# An antibody Fv against a Halomonas DUF3568 family protein

The surface covered by the antibody centred on a helical stretch near the C-terminus of a DUF3568 family protein from Halomonas. This stretch offered a hydrophobic middle between acidic and basic ends, with neighbouring strands and loops adding further nonpolar side chains and arginines.

Target sequence: MRRWLLGFVLTVTLGGCASMAPPAPAEPATGNVPGSVVEVLDESMALLMESGYVIRHADADLGRVEAILGRWPGYRVRLEVQPAERGSRVEMTALRGGYPLPPDLLEPWLMTLRSRLGSGL

Starting Fv: VH: QVQLVQSGAEVKKPGASVKVSCKASGYTFTNAYMHWVRQAPGQGLEWMGRIDPSDGSTKYAPRLQDRVTMTRDTSTSTVYMELSSLRSEDTAVYYCARLSLTDPRNKTVWGQGTTVTVSS VL: DVVMTQSPLSLPVTLGQPASISCKSSQSLYEEIVGTNLNWFQQRPGQSPRRLIYKVSNRDSGVPDRFSGSGSGTDFTLKISRVEAEDVGVYYCMQSLYFPFTFGQGTRLEIK

In silico complex, binder last:
Amino acid sequence: MRRWLLGFVLTVTLGGCASMAPPAPAEPATGNVPGSVVEVLDESMALLMESGYVIRHADADLGRVEAILGRWPGYRVRLEVQPAERGSRVEMTALRGGYPLPPDLLEPWLMTLRSRLGSGL
Amino acid sequence: QVQLVQSGAEVKKPGASVKVSCKASGYTFTNAYMHWVRQAPGQGLEWMGRIDPSDGSTKYAPRLQDRVTMTRDTSTSTVYMELSSLRSEDTAVYYCARLSLTDPRNKTVWGQGTTVTVSS
Amino acid sequence: DVVMTQSPLSLPVTLGQPASISCKSSQSLYEEIVGTNLNWFQQRPGQSPRRLIYKVSNRDSGVPDRFSGSGSGTDFTLKISRVEAEDVGVYYCMQSLYFPFTFGQGTRLEIK
Repeated sequence: MRRWLLGFVLTVTLGGCASMAPPAPAEPATGNVPGSVVEVLDESMALLMESGYVIRHADADLGRVEAILGRWPGYRVRLEVQPAERGSRVEMTALRGGYPLPPDLLEPWLMTLRSRLGSGL
Repeated sequence: QVQLVQSGAEVKKPGASVKVSCKASGYTFTNAYMHWVRQAPGQGLEWMGRIDPSDGSTKYAPRLQDRVTMTRDTSTSTVYMELSSLRSEDTAVYYCARLSLTDPRNKTVWGQGTTVTVSS
Repeated sequence: DVVMTQSPLSLPVTLGQPASISCKSSQSLYEEIVGTNLNWFQQRPGQSPRRLIYKVSNRDSGVPDRFSGSGSGTDFTLKISRVEAEDVGVYYCMQSLYFPFTFGQGTRLEIK
């Protein structure tokens, strides 16, 4: 008998909220950057904090950073970083007021990150 | 010295295609987007699209999307722009440019331009 | 597409006098994670364009300090405090926030 069977009954009864479908997953902005996963995470956090974001979660083993900015309408940023053949691969999503930003709007941020890492610091 | 050197002038007939090359030197080719911008005679600038040389991903201006293709060759640090189904209004100077729009450490650099003339 | 509208389109100026070029966008160019992506370019006669200003007010390296940019939201201005002969050319604003990126029509600066 598996433990989660007891929780199953409670969530099914909320069918009245079915019209509140969760947002579709945001399409990430992606880009290749120089540096190891750790170097990329460190620089990403620095760049986010320079912009006033608060780091809510950082996990070097999973290659993840989550950050928020409380200025209305509220912003949440998620980075996922994986090793790649010549550095790392970054995936970035952002929410503005709970809604995903198009990945095209995040390209300038990724290009700034790439430039900072490419300066040989 | 950062440099973008483009292929020479082209004369084409309507309905043909043109492929313009842009060879980069003096910087890490995969660290910056390459943009293509054209300028019709006596006219302003029109952004055509950009390519990320690191993975070949592209974004094109919607009104050109059906006719433009951008590619790159990382072994020669060269970007290509191909425009098909040419019309007389495609007569222009075509520029490649490294537009480092958010980072002053990667200054903008423009190619010398390639004149494409489309005439019957 | 974001429409960029420059005024004036022709700007005759006496050497040593100030010049001012307006650029208006059809929608706000501000996004919090990236800032305000409004750029200014100069194209001297017979040359490729070069960037003067990025992110509204930041001068590129090697751009003289007589060039300054200002504005926010949808209204932007390029100023030249004292026009020099080398400033002759066409000036373009460009937005780089929304695809497709778009330029203003250009402002031709001439010495009268």

All structures, and every gain, loss or lack of change described here, were estimated by computation rather than measured. Antibody residues carry VH or VL and are numbered sequentially along each chain; residues without a chain label belong to the target. Each mutant was built on and compared with the template, the best design up to that point.

## The polar rim and the hydrophobic patch

The first mutant combined VH N31S and VH D103G. VH Asn31 had grazed Arg114 and Gly118, while VH Asp103 had rested against Ser115 and hydrogen-bonded to it. The pair ranked far worse. The glycine hardly reached Ser115, and VH Asn106 lost its bond to that residue, although other CDR-H3 hydrogen bonds appeared. Glycine may have left the loop too flexible.

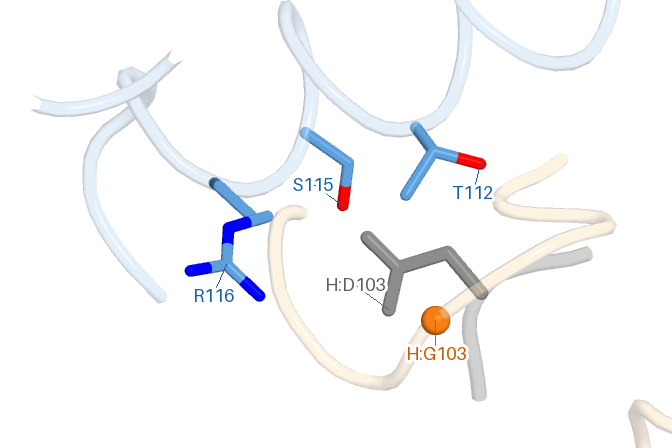
VH D103G near target Thr112, Ser115 and Arg116, with the old side chain gray, the new residue orange and the target blue. The close-ups each come from a single predicted structure, whose polar contacts are dashed; the discussion ignores those that don't recur across predictions.

VH S54N and VH K59T changed a serine lying against Asn32 and a lysine salt-bridged to Asp104. They were predicted to diminish binding greatly. The asparagine kept the Asn32 contact and added a backbone hydrogen bond with Arg86, but the threonine found no lasting partner, and the bridge from VH Asp55 to Arg89 also disappeared. The lost charge pairs probably outweighed the gains.

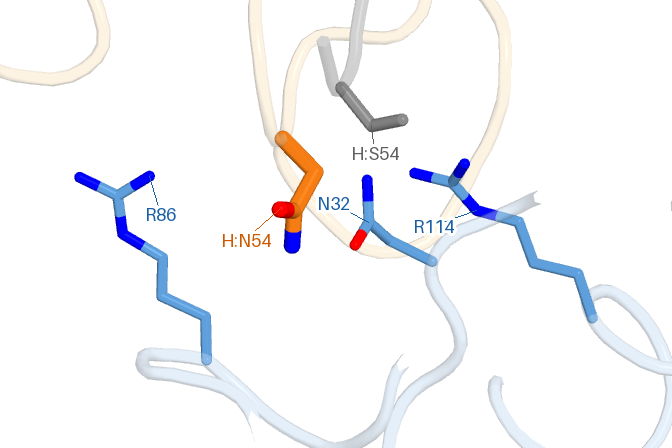
VH S54N with target Asn32, Arg86 and Arg114.

VH Y33F removed the hydroxyl from a ring touching Glu107 and Met111, and VL I33R replaced an isoleucine nestled among Tyr53, Met92 and Trp109. This mutant ranked much worse, and its placement on the target was unreliable. Burying a charge in a hydrophobic patch was a plausible cause, though the hydroxyl may also have mattered.

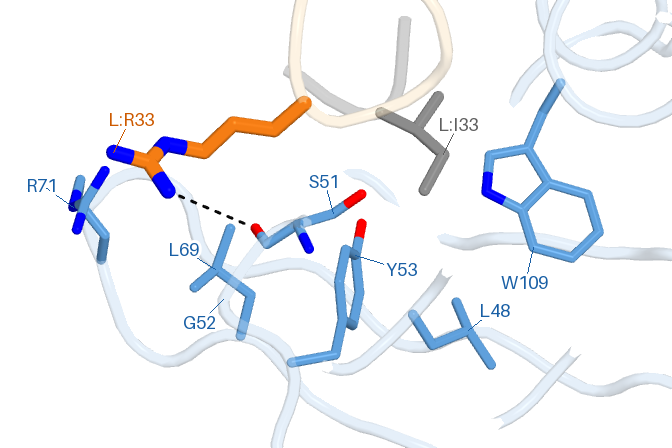
VL I33R among target residues including Tyr53, Leu69, Arg71 and Trp109.

VH K59E and VL L97D put acids in place of the lysine paired with Asp104 and a leucine touching Leu105. Predicted binding diminished sharply, and no dependable arrangement of the complex emerged. Glutamate would be expected to repel Asp104, while aspartate would be a poor partner for nonpolar Leu105.

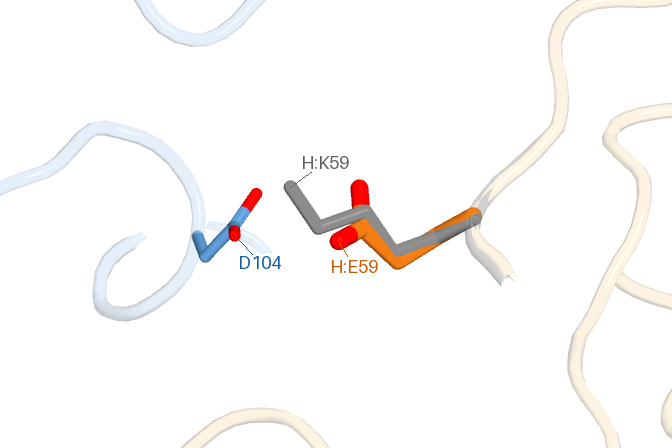
VH K59E, laid onto the template's pose, beside target Asp104.

## The helix face around Pro108

VH T102V was paired with VL F101Y. The threonine had hydrogen-bonded to Thr112, and the phenylalanine had made no persistent contact. The mutant ranked better and became the template. Valine lay against Pro108, Met111 and Thr112, the tyrosine brushed Glu107, and VL Val34 gained contact with Trp109. Exchanging a hydroxyl for a methyl may have suited this largely nonpolar face, but neither mutation was tested alone.

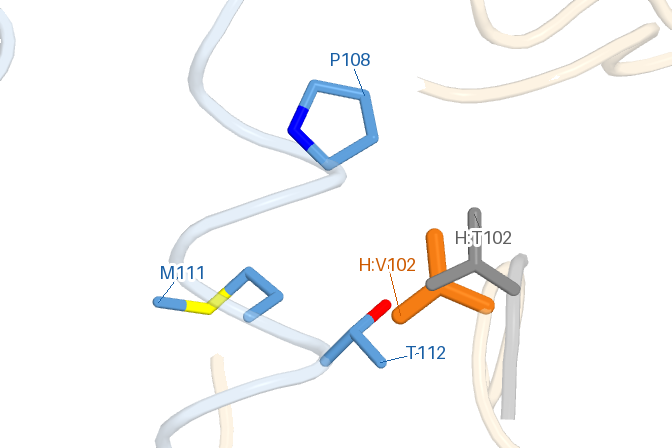
VH T102V facing target Pro108, Met111 and Thr112.

VH N31D and VL N37Y replaced asparagines that only skimmed Arg114 and Pro108, respectively. Together they were predicted to diminish binding. The aspartate formed a backbone hydrogen bond with Arg114 and the tyrosine settled onto Pro108, so the contacts did not explain the decline.

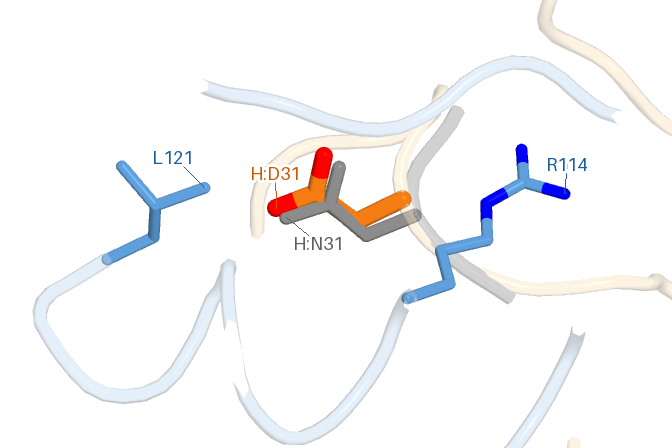
VH N31D with target Arg114 and Leu121.

VH D52A and VH K59Y altered the salt-bridge partners of Arg114 and Asp104, respectively. The result ranked far worse and could not be positioned with confidence. Neither replacement carried a charge, so CDR-H2 had probably lost its anchors toward both ends of the helix.

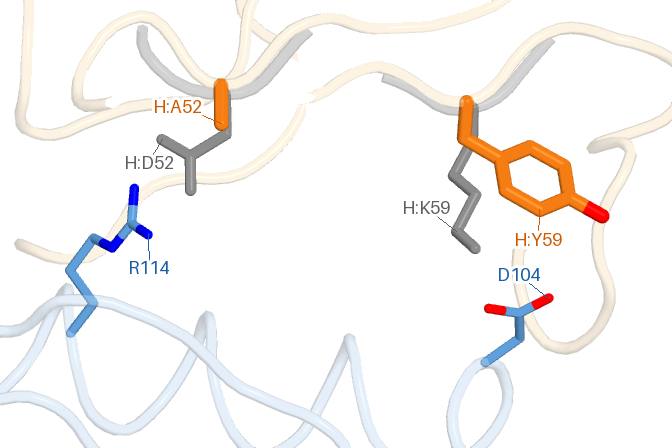
VH K59Y and VH D52A, laid onto the template's pose, with target Asp104 and Arg114.

VL V34L enlarged a side chain touching Pro108 and Trp109, while VL S96G removed one that just reached Pro108. A large drop in binding was predicted. Leucine kept the valine's partners, but glycine had none, and contacts from VH Ser54 to Asn32 and VL Glu31 to Leu101 vanished. Extra bulk or a looser CDR-L3 may have shifted the fit.

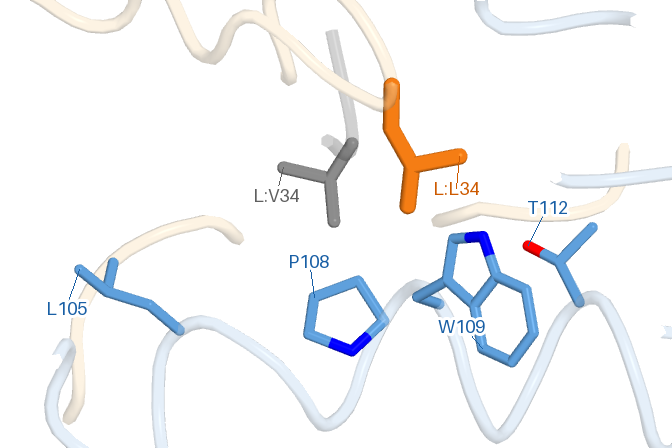
VL V34L beside target Leu105, Pro108, Trp109 and Thr112.

VH S100D changed a serine with no stable target contact, and VL N37Q lengthened the asparagine at the edge of Pro108. This combination was predicted to boost binding, and both mutations were carried forward. Glutamine now rested on Pro108, while the aspartate had no regular partner at this stage. The added methylene may have supplied reach without the bulk of the earlier tyrosine.

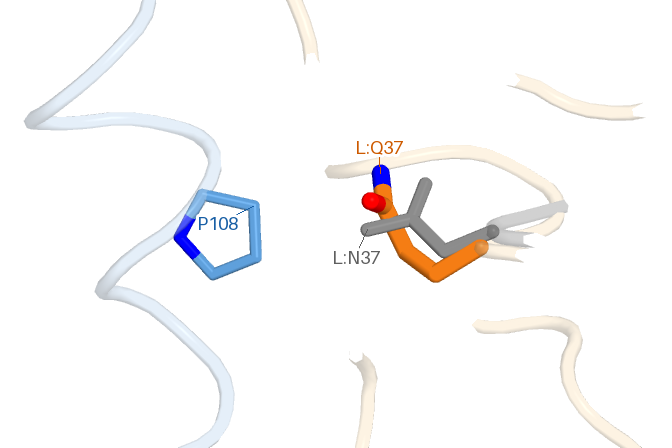
VL N37Q next to target Pro108.

VL V34A and VL Q37S shortened side chains that both covered Pro108, the valine also touching Trp109. The mutant ranked worse. Alanine retained only Pro108, serine fell out of contact, and VH Ser54 lost its bond to Asn32. Although VL Ile33 picked up Leu106, thinner coverage of the helix was the likely cost.

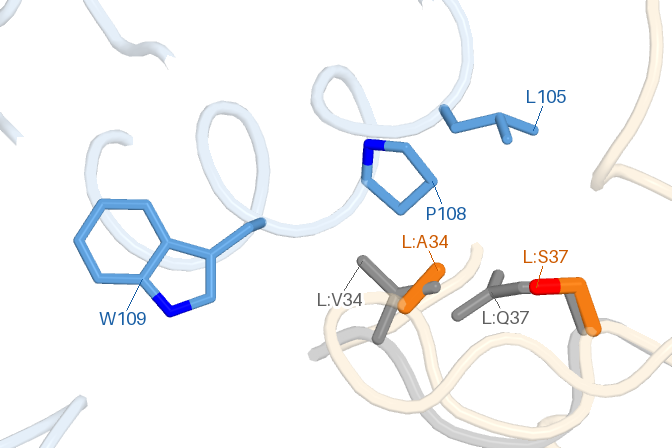
VL V34A and VL Q37S with target Leu105, Pro108 and Trp109.

## The flanks near Asn32 and Leu105

VH N31Y came with VH L99E. The asparagine had lightly touched Pro34, Arg114 and Gly118, whereas the leucine had no consistent target partner. Binding was predicted to diminish. Tyrosine leaned on Pro34 and Gly118, but glutamate stayed out of contact and VH Asp55 lost its bridge to Arg89. That loss, or a new charge at the base of CDR-H3, may have been responsible.

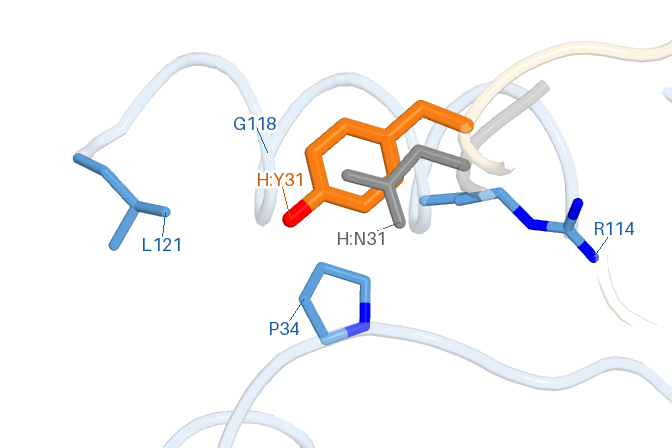
VH N31Y near target Pro34, Arg114, Gly118 and Leu121.

VH S54L replaced the serine hydrogen-bonded to Asn32, and VH V102I extended the valine lying on Thr112. This pair ranked worse than the template. Leucine contacted Asn32 and Arg114, and isoleucine contacted Pro108 and Thr112. VH Asp55 traded its Arg89 bridge for a hydrogen bond to Asn32, suggesting that the added packing did not repay the disturbed polar network.

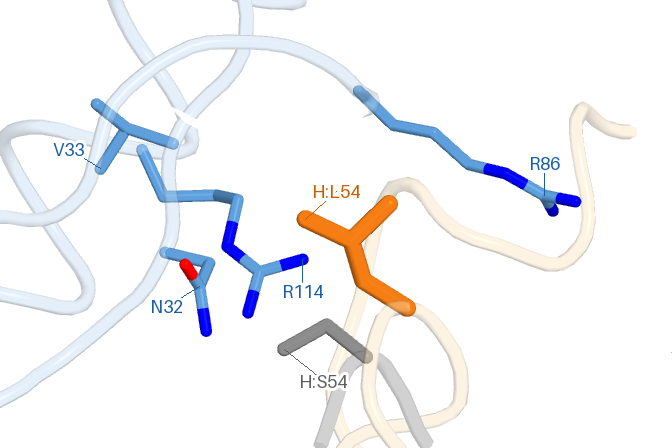
VH S54L among target Asn32, Val33, Arg86 and Arg114.

VH D55G and VL L97Y changed the aspartate bridged to Arg89 and a leucine resting on Leu105. They were predicted to diminish binding substantially. Tyrosine still met Leu105, but the bridge was gone, and CDR-L1 gained hydrogen bonds while losing packing against Leu101 and Tyr53. The missing charge and the larger ring could both have contributed.

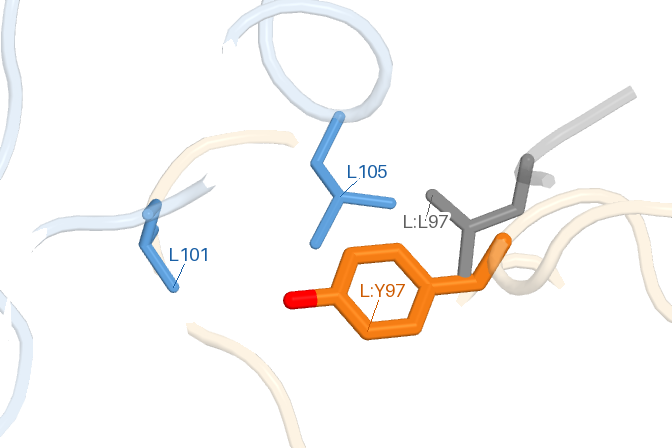
VL L97Y with target Leu101 and Leu105.

VH T28L altered a threonine with no sustained target contact, and VL Y98F took the hydroxyl off a ring touching Leu105. The ranking was essentially unchanged, so the template was kept. Leucine only grazed Leu121, and phenylalanine preserved the Leu105 contact, which suggested that the ring mattered more than its hydroxyl.

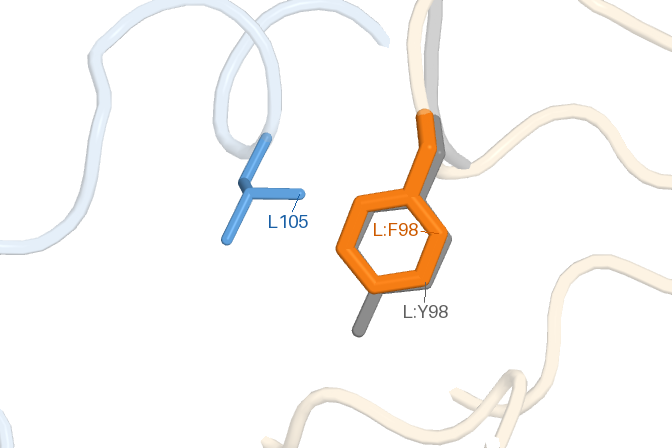
VL Y98F beside target Leu105.

## The helix around Thr112 and Ser115

VH D103T and VH P104D replaced the aspartate bonded to Ser115 and an adjacent proline that did not engage the target. The mutant ranked better and took over as the template. Threonine sat against Thr112 and Ser115, and VH Thr30, VH Asn31 and VH Ser54 gained hydrogen bonds to Arg114. The new aspartate had no lasting contact. Unlike the earlier glycine, threonine offered a side chain for packing, which may have helped seat VH.

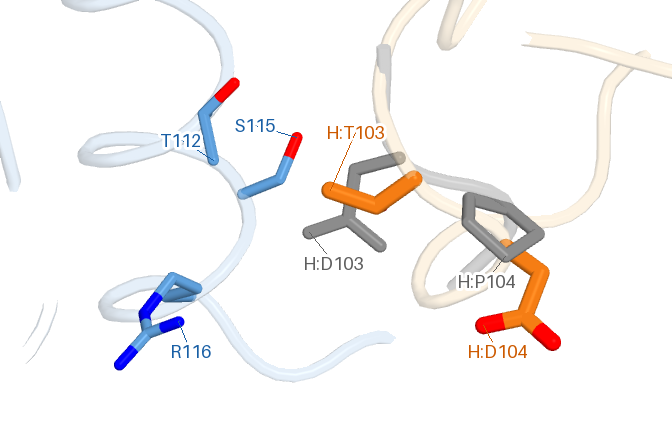
VH D103T and VH P104D near target Thr112, Ser115 and Arg116.

VH S54D changed the serine bonded to Asn32 and Arg114, while VH V102T reverted the valine covering Pro108, Met111 and Thr112. Predicted binding stayed about level, and neither mutation was kept. Aspartate formed a salt bridge with Arg86; threonine regained its bond to Thr112 but left Met111. A gain and a loss may have cancelled, or both mutations may have been nearly neutral.

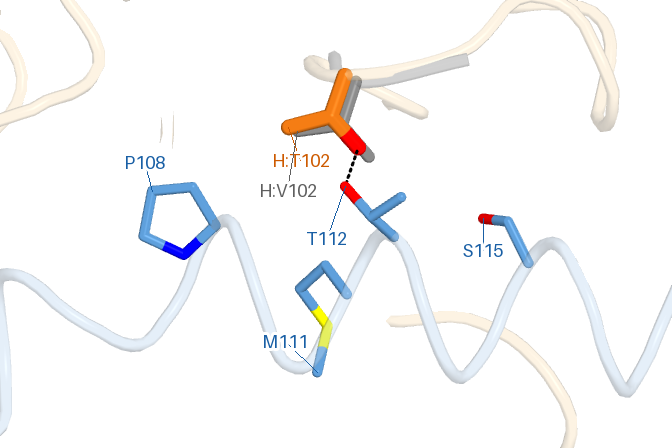
VH V102T facing target Pro108, Met111, Thr112 and Ser115.

## The whole interface

The best design carried VH S100D, T102V, D103T and P104D with VL N37Q and F101Y. It ranked far better than the starting Fv, and its interface was predicted with confidence, now including a hydrogen bond from VH Asp100 to Ser115.

Final Fv: VH: QVQLVQSGAEVKKPGASVKVSCKASGYTFTNAYMHWVRQAPGQGLEWMGRIDPSDGSTKYAPRLQDRVTMTRDTSTSTVYMELSSLRSEDTAVYYCARLDLVTDRNKTVWGQGTTVTVSS VL: DVVMTQSPLSLPVTLGQPASISCKSSQSLYEEIVGTQLNWFQQRPGQSPRRLIYKVSNRDSGVPDRFSGSGSGTDFTLKISRVEAEDVGVYYCMQSLYFPYTFGQGTRLEIK

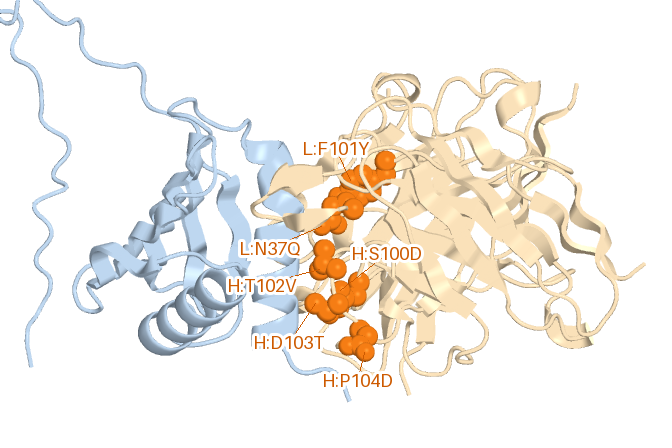
The final complex, with the target pale blue, the Fv pale orange and side chains that differ from the start as orange spheres.

The predictions favored close, moderately sized packing at the centre: VH Val102, VL Val34 and VL Gln37 around Pro108, and VH Thr103 against Thr112 and Ser115. Threonine also appeared workable at VH 102 alongside VH S54D. VL Ile33 occupied the hydrophobic patch at Tyr53 and Trp109, VH Tyr33 covered Glu107 and Met111, and Leu105 was met by VL Leu97 and either tyrosine or phenylalanine at VL 98.

At the rim, they favored complementary charges, especially VH Lys59 for Asp104, VH Asp52 for Arg114 and VH Asp55 for Arg89. Bridges from VH Arg50 to Glu107, VL Glu31 to Arg96 and VL Glu32 to Arg71 were present but never probed.

Because mutations came in pairs, the role of each remained an inference. On that evidence, the predictions favored keeping the CDR-H2 salt bridges and avoiding charge at VL 33 or VL 97, glycine in place of contacting side chains, and larger or smaller substitutes for VL Val34 and VL Gln37.